The target was a polymerase nucleotidyl transferase domain-containing protein from Bacteroidota.

Target sequence: MIEKSIILGLILKIANSINPDKIFLIGSYASGNANNDSDIDLLVIKETKEPKYKRSIEIQRLLIGTKLPVDVVVYTNEEFEKEKNKNYSFVNVAIQDAQLMYERK

Starting nanobody (numbered sequentially, like the target): QVQLQESGGGLVQAGGSLRLSCAASGSISSVDNSGWYRQAPGKQREFVAISVGSILDYAGSVKGRFTISRDNAKNTVYLQMNSLEPEDTAVYYCNVYDNLRSYWGQGTQVTVSA

The two are predicted to dock like this:
Amino acid sequence: MIEKSIILGLILKIANSINPDKIFLIGSYASGNANNDSDIDLLVIKETKEPKYKRSIEIQRLLIGTKLPVDVVVYTNEEFEKEKNKNYSFVNVAIQDAQLMYERK
Amino acid sequence: QVQLQESGGGLVQAGGSLRLSCAASGSISSVDNSGWYRQAPGKQREFVAISVGSILDYAGSVKGRFTISRDNAKNTVYLQMNSLEPEDTAVYYCNVYDNLRSYWGQGTQVTVSA
Repeated sequence: MIEKSIILGLILKIANSINPDKIFLIGSYASGNANNDSDIDLLVIKETKEPKYKRSIEIQRLLIGTKLPVDVVVYTNEEFEKEKNKNYSFVNVAIQDAQLMYERK
Repeated sequence: QVQLQESGGGLVQAGGSLRLSCAASGSISSVDNSGWYRQAPGKQREFVAISVGSILDYAGSVKGRFTISRDNAKNTVYLQMNSLEPEDTAVYYCNVYDNLRSYWGQGTQVTVSA
């Protein structure tokens, strides 16, 4: 299992580099069900004009040397709010046990 | 109101050393999660060092030369910079994460002459 301080360090590197609105920890690490094979799942809220499939590239480049199993998805605020309200959407399900880890003022 | 105050910058010759300090105050109750970044003129701000709990990490360009540390009793973060090179010239910024937020100082100038 990956220590929480390592996860926080990753979150801070992302936050301080790309200046997002929010970062949530989601998935098994957020719910307390992580094991040795679990990925670190992060949901990043950031304003961008890039299509979804390109948004995580910059973030993955930041993390390439860490050798940690990190999955990152990026939503705009508008997308997040819409999807949060759709029953059984990815966001709706993920947010149920999510931990807010970073918020821009 | 200023919540992070950097100090200890200045002019030093290549090969020299400086110790930067960053005192936290106001609503910042802990420096347990802190870091240093730097920005040279015309360049993007870049990562230098981070301390999160007991975990330390450094940019490759400064490993072995720079050491981040903290004094929790003084609510202060330090960056010891040894074997300085002209390429280390930049404004150095203290960063503290507390209560879901990232706080930044105003920066201290470090200039390394050949």

None of these binders was made or assayed, and all structures and effects on binding are computed predictions.

In the first trial, R101K in CDR3 was predicted to bind worse than the starting design, which served as the reference. Arg101 had rested against the target's terminal Lys105, whereas the variant could not be placed reliably. Both side chains are positive, so charge alone did not explain the difference.

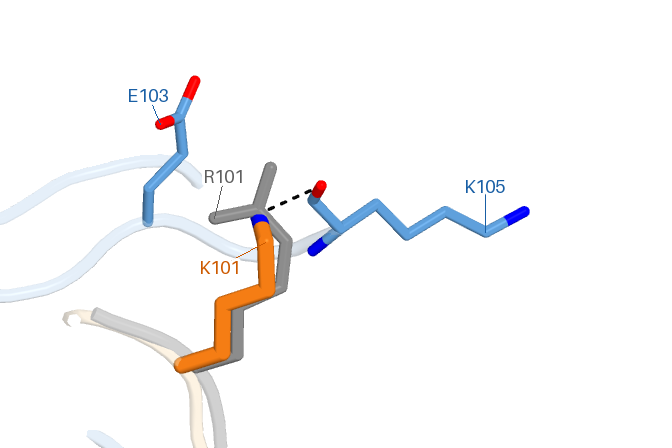
R101K beside target Glu103 and Lys105, with the old side chain gray, the new one orange and target residues blue. Here and below, any dashes link polar atoms that lie close in one sampled model; only those that persist from model to model count as bonds in the text.

The CDR2 replacement V52H was also predicted to bind worse. Val52 had packed against Ser5 and Leu8 of the target helix, and histidine left the binding mode uncertain. A larger, more polar group may have been a poor match for this site.

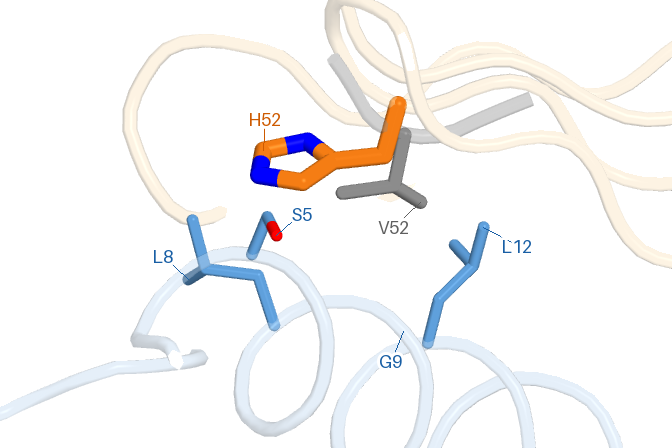
V52H with target Ser5, Leu8, Gly9 and Leu12.

With Y97H in CDR3, the nanobody was predicted to bind worse. Tyr97 had linked two parts of the target, covering helix residues Leu8 and Leu12 while hydrogen bonding to the strand backbone at Met101. No dependable complex emerged with histidine, whose shorter ring probably could not do both jobs.

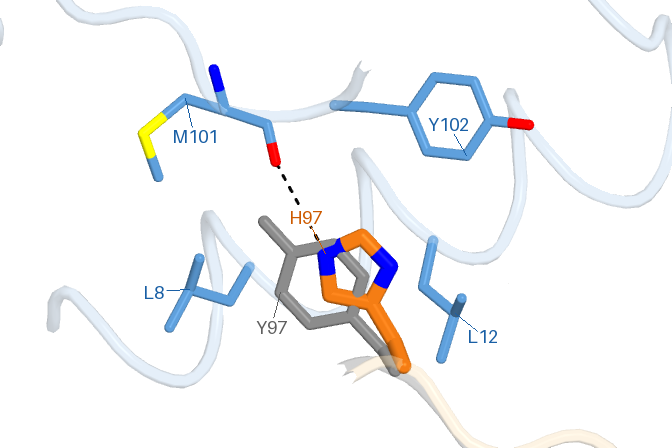
Y97H with target Leu8, Leu12, Met101 and Tyr102.

L100W, further along CDR3, gave a variant predicted to bind worse. The binder's Leu100 had lain against target Leu100 and Met101, with its main chain hydrogen bonded to that of Glu103. The tryptophan variant had no well-defined position, perhaps because an indole was too bulky beside the strand.

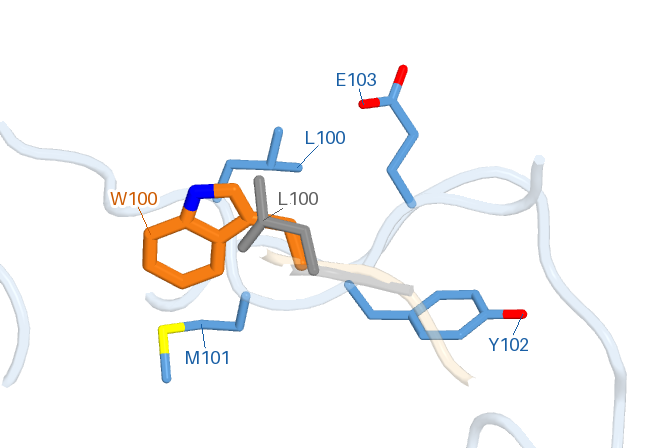
L100W with target Leu100, Met101, Tyr102 and Glu103.

Y97I was predicted to bind worse than the reference, and its placement was uncertain. Isoleucine is greasy enough for the target's Leu8 and Leu12, but lacks both the ring and the hydroxyl with which tyrosine could reach the Met101 backbone.

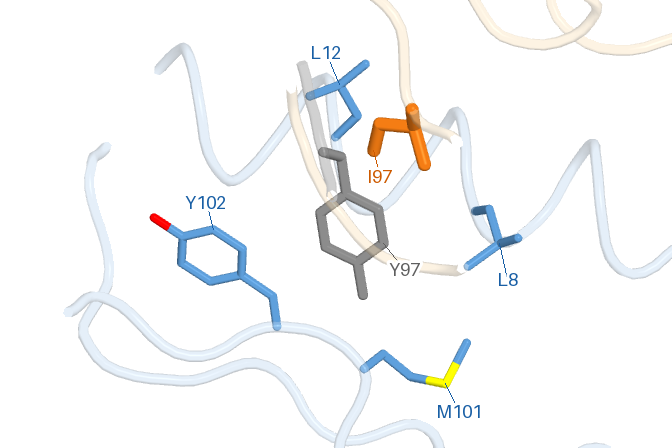
Y97I with target Leu8, Leu12, Met101 and Tyr102.

The Y97V variant was likewise predicted to bind worse, with no trustworthy model of the complex. Valine is smaller still and would presumably leave more of the two target leucines uncovered, again without a side-chain hydrogen bond.

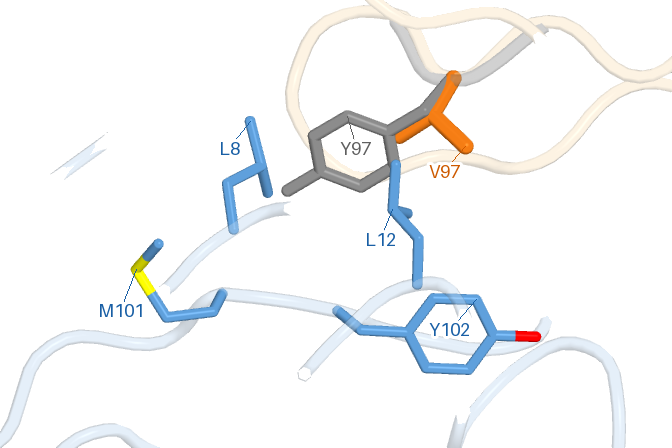
Y97V laid onto the reference pose, with target Leu8, Leu12, Met101 and Tyr102.

For Y97Q, the prediction was again worse binding, and the orientation was unresolved. Glutamine can donate a hydrogen bond but offers little nonpolar surface to the target leucines. Taken together, the replacements here suggested a need for tyrosine's combination of a broad ring and a polar tip. The starting design remained the reference.

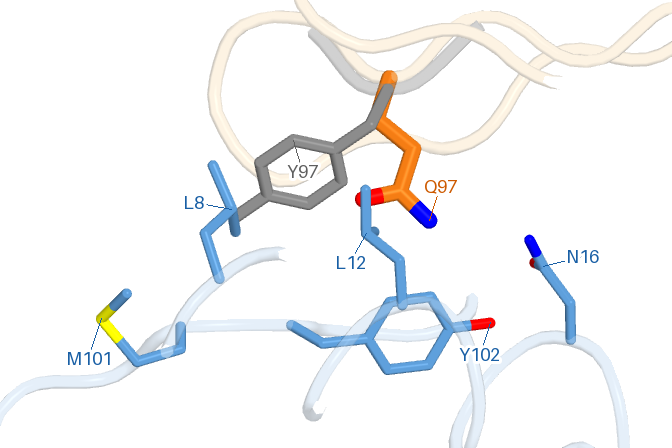
Y97Q laid onto the reference pose, with target Leu8, Leu12, Asn16, Met101 and Tyr102.

N95F, at the base of CDR3, was predicted to bind far better and became the reference. Asn95 had hydrogen bonded to target Asn16, whereas phenylalanine only grazed Leu12 and Asn16. The bond from framework Tyr37 to Asn16 disappeared too. These contacts did not account for the gain, although the ring may have helped support the binder's own surface.

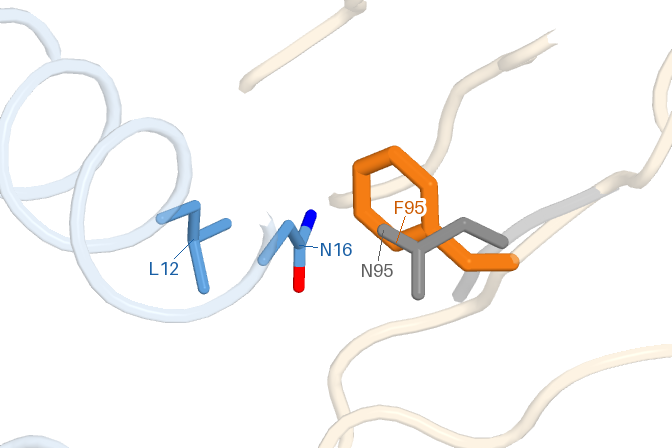
N95F with target Leu12 and Asn16.

Combining the reversion F95N with S102G in CDR3 yielded a design predicted to bind far worse. Asn95 and Tyr37 recovered their hydrogen bonds to target Asn16, while Val52 gained contact with target Gly9 and Tyr97 with target Tyr102. Glycine, however, gave up the bond from Ser102 to Asn16 and merely brushed target Tyr102. The added contacts evidently did not compensate for losing the ring and the hydroxyl, whose shares could not be separated.

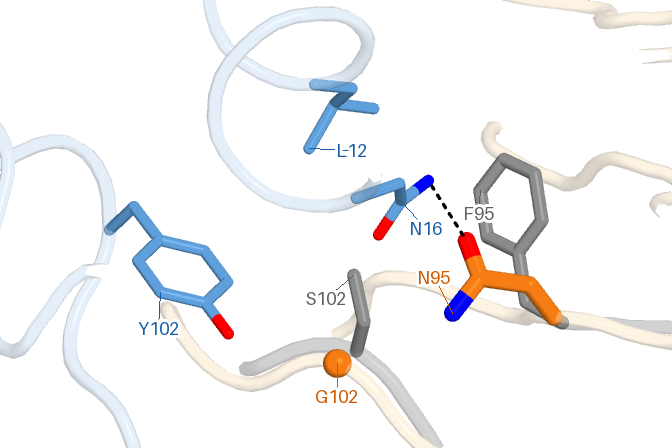
F95N and S102G with target Leu12, Asn16 and Tyr102.

L100W together with S102L was predicted to bind far worse, and no reliable arrangement was found. Tryptophan again replaced the leucine lying on the target strand, while the new leucine could not reproduce serine's hydrogen bond to target Asn16. L100W had already been unfavorable alone, leaving the effect of S102L unclear.

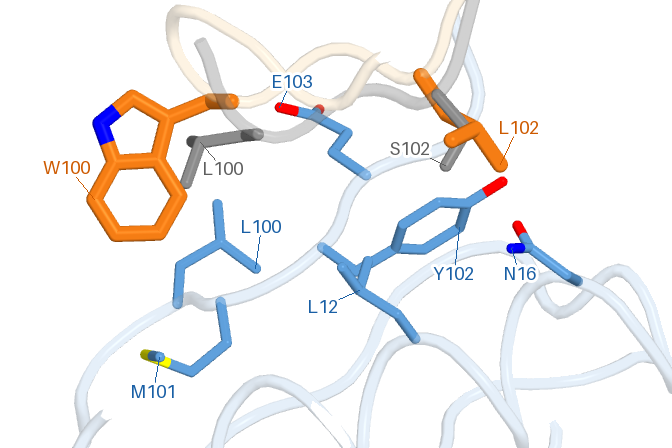
L100W and S102L laid onto the reference pose, with target Leu12, Asn16, Leu100, Met101, Tyr102 and Glu103.

The F95L variant was predicted to bind far worse. Although Phe95 had made only glancing contact with target Leu12 and Asn16, leucine left the complex poorly defined. Hydrophobicity alone thus seemed insufficient, and the size or flatness of the ring may have mattered.

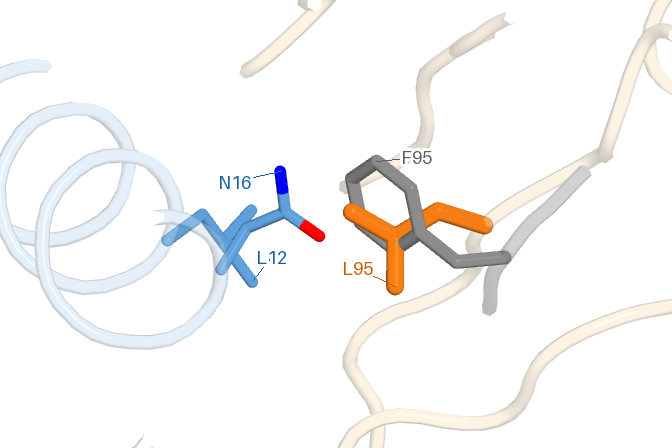
F95L with target Leu12 and Asn16.

When I50W in CDR2 was paired with S102G, the design was predicted to bind far worse. Ile50 had packed on target Leu12 and Ser102 had bonded to target Asn16, but the variant could not be positioned with confidence. Crowding of the helix by tryptophan, loss of the serine hydroxyl, or both could have been responsible.

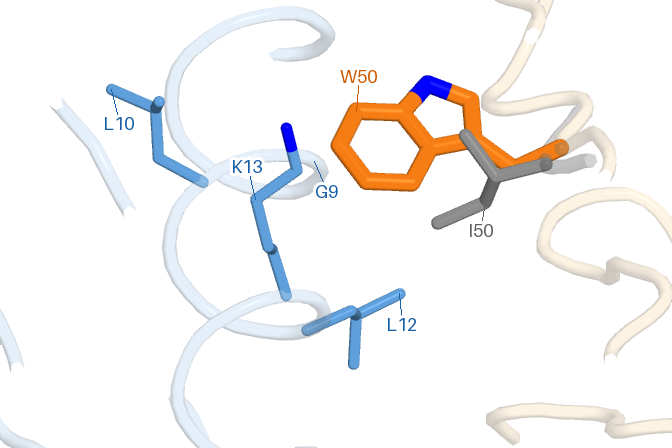
I50W with target Gly9, Leu10, Leu12 and Lys13.

N33I in CDR1 was predicted to bind about as well as the reference and was not retained. Asparagine had hardly reached target Leu8, whereas isoleucine packed against it. The pairing was chemically reasonable, but may have added little because Val52 and Tyr97 already engaged that leucine.

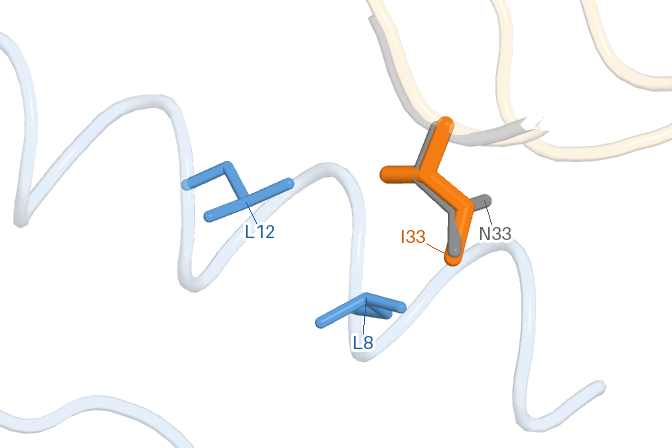
N33I with target Leu8 and Leu12.

R101Q was predicted to bind better and joined N95F in the reference. Arg101 had by then both packed on target Lys105 and hydrogen bonded to its backbone, and glutamine kept only the packing. Removing a positive charge next to a lysine may have outweighed the lost bond.

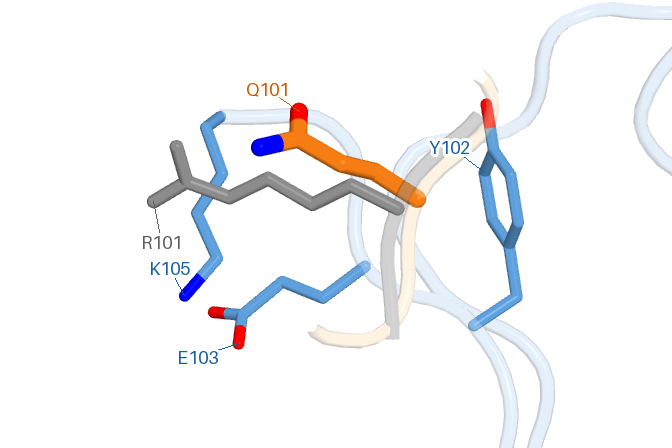
R101Q with target Tyr102, Glu103 and Lys105.

With L100Y, the design was predicted to bind worse. Tyrosine preserved the packing on target Leu100 and Met101 and the main-chain bond with Glu103, and it also reached target Tyr102. The contacts offered no clear cause, but the result agreed with L100W in suggesting that aromatic bulk suited this position less than leucine did.

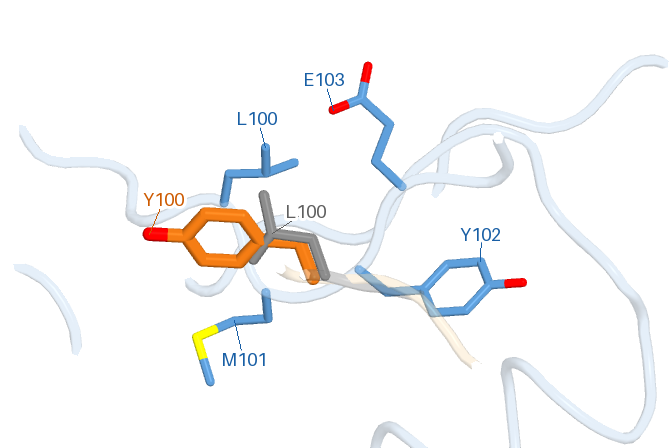
L100Y with target Leu100, Met101, Tyr102 and Glu103.

The CDR2 pair I50L and I55Y was predicted to bind better, and both were carried into the reference. Ile50 had contacted target Leu12, whereas leucine lay against Gly9 and Lys13. Tyr55 covered target Ser5 and Ile6, as isoleucine had. Leucine may have fitted the flat patch left by the glycine, and tyrosine may have offered the start of the helix a broader face, but neither was tried alone.

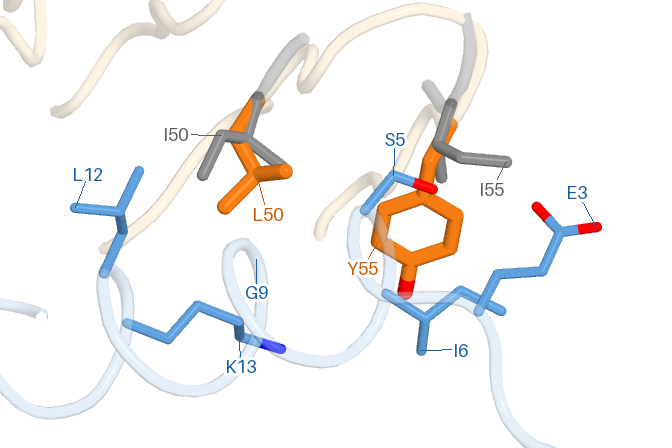
I50L and I55Y with target Glu3, Ser5, Ile6, Gly9, Leu12 and Lys13.

S102Y produced a variant predicted to bind far worse. The new tyrosine still hydrogen bonded to target Asn16, added a bond to the Leu12 backbone, and packed against the target's Leu12, Asn16 and Tyr102. This richer set of contacts did not explain the decline, though fitting a large ring into serine's place may have strained the interface.

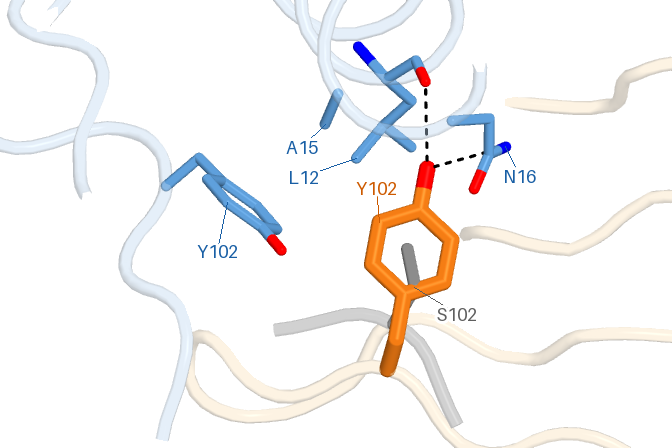
S102Y with target Leu12, Ala15, Asn16 and Tyr102.

D57W in CDR2, made together with Q101E, was predicted to bind far worse. Asp57 had formed a salt bridge with target Lys13, while tryptophan lay on Ile6 and Gly9 instead. The binder's Phe47 and Leu50 also lost contact with Lys13, although Tyr55 gained packing and a hydrogen bond with target Glu3. Glu101 rested on target Lys105 just as glutamine had. Disengagement from Lys13 was a plausible cause, but a cost from the glutamate could not be excluded.

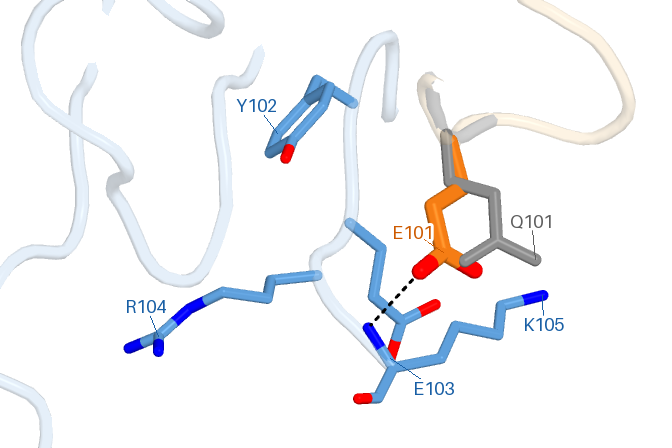
Q101E with target Tyr102, Glu103, Arg104 and Lys105.

The V52E variant was predicted to bind far worse. Glutamate contacted the same target residues as valine, Ser5 and Leu8, but brought a charge with no salt-bridge partner. Shielding that carboxylate from water was probably costly, consistent with the preference for a small nonpolar residue suggested by V52H.

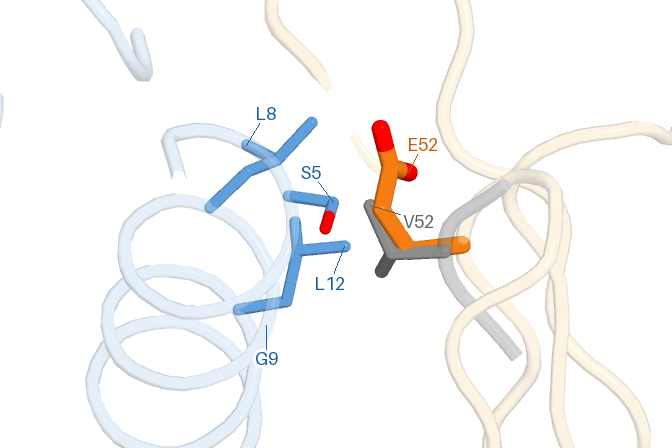
V52E with target Ser5, Leu8, Gly9 and Leu12.

The best design overall carried I50L, I55Y, N95F and R101Q. It was predicted to bind far better than the starting nanobody, and its interface was modelled with confidence.

Final sequence: QVQLQESGGGLVQAGGSLRLSCAASGSISSVDNSGWYRQAPGKQREFVALSVGSYLDYAGSVKGRFTISRDNAKNTVYLQMNSLEPEDTAVYYCFVYDNLQSYWGQGTQVTVSA

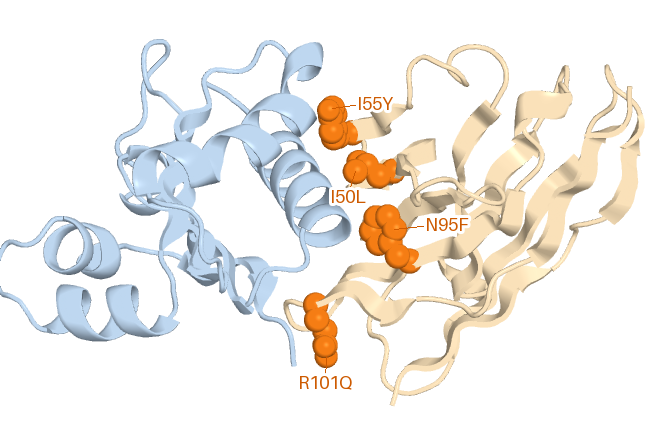
The final complex, with the target pale blue, the binder pale orange and the side chains that differ from the start as orange spheres.

The predictions favored a binder that covered the target helix from Ser5 to Asn16 and also held the strand from Leu100 to Glu103. Along the helix, they favored a small nonpolar Val52 against Ser5 and Leu8, and the pairing of Leu50 over Gly9 and Lys13 with Tyr55 over Ser5 and Ile6. Target Lys13 was further engaged by Phe47 and the acidic Asp57. Target Asn16 took a hydrogen bond from the small, polar Ser102, with framework Tyr37 and Trp104 packed against it and Arg45 bonded to its backbone.

In CDR3, the preferred residues were an aromatic Phe95 despite its scant contact, Tyr97 to bridge helix and strand, an aliphatic Leu100 against the strand, and a neutral Gln101 beside target Lys105. The predictions argued against replacing Tyr97, putting polar or charged bulk at binder position 52, placing aromatic rings at 100 or 102, and, less certainly, giving up the Lys13 salt bridge. Side chains of suitable size and chemistry appeared to matter more than additional contacts.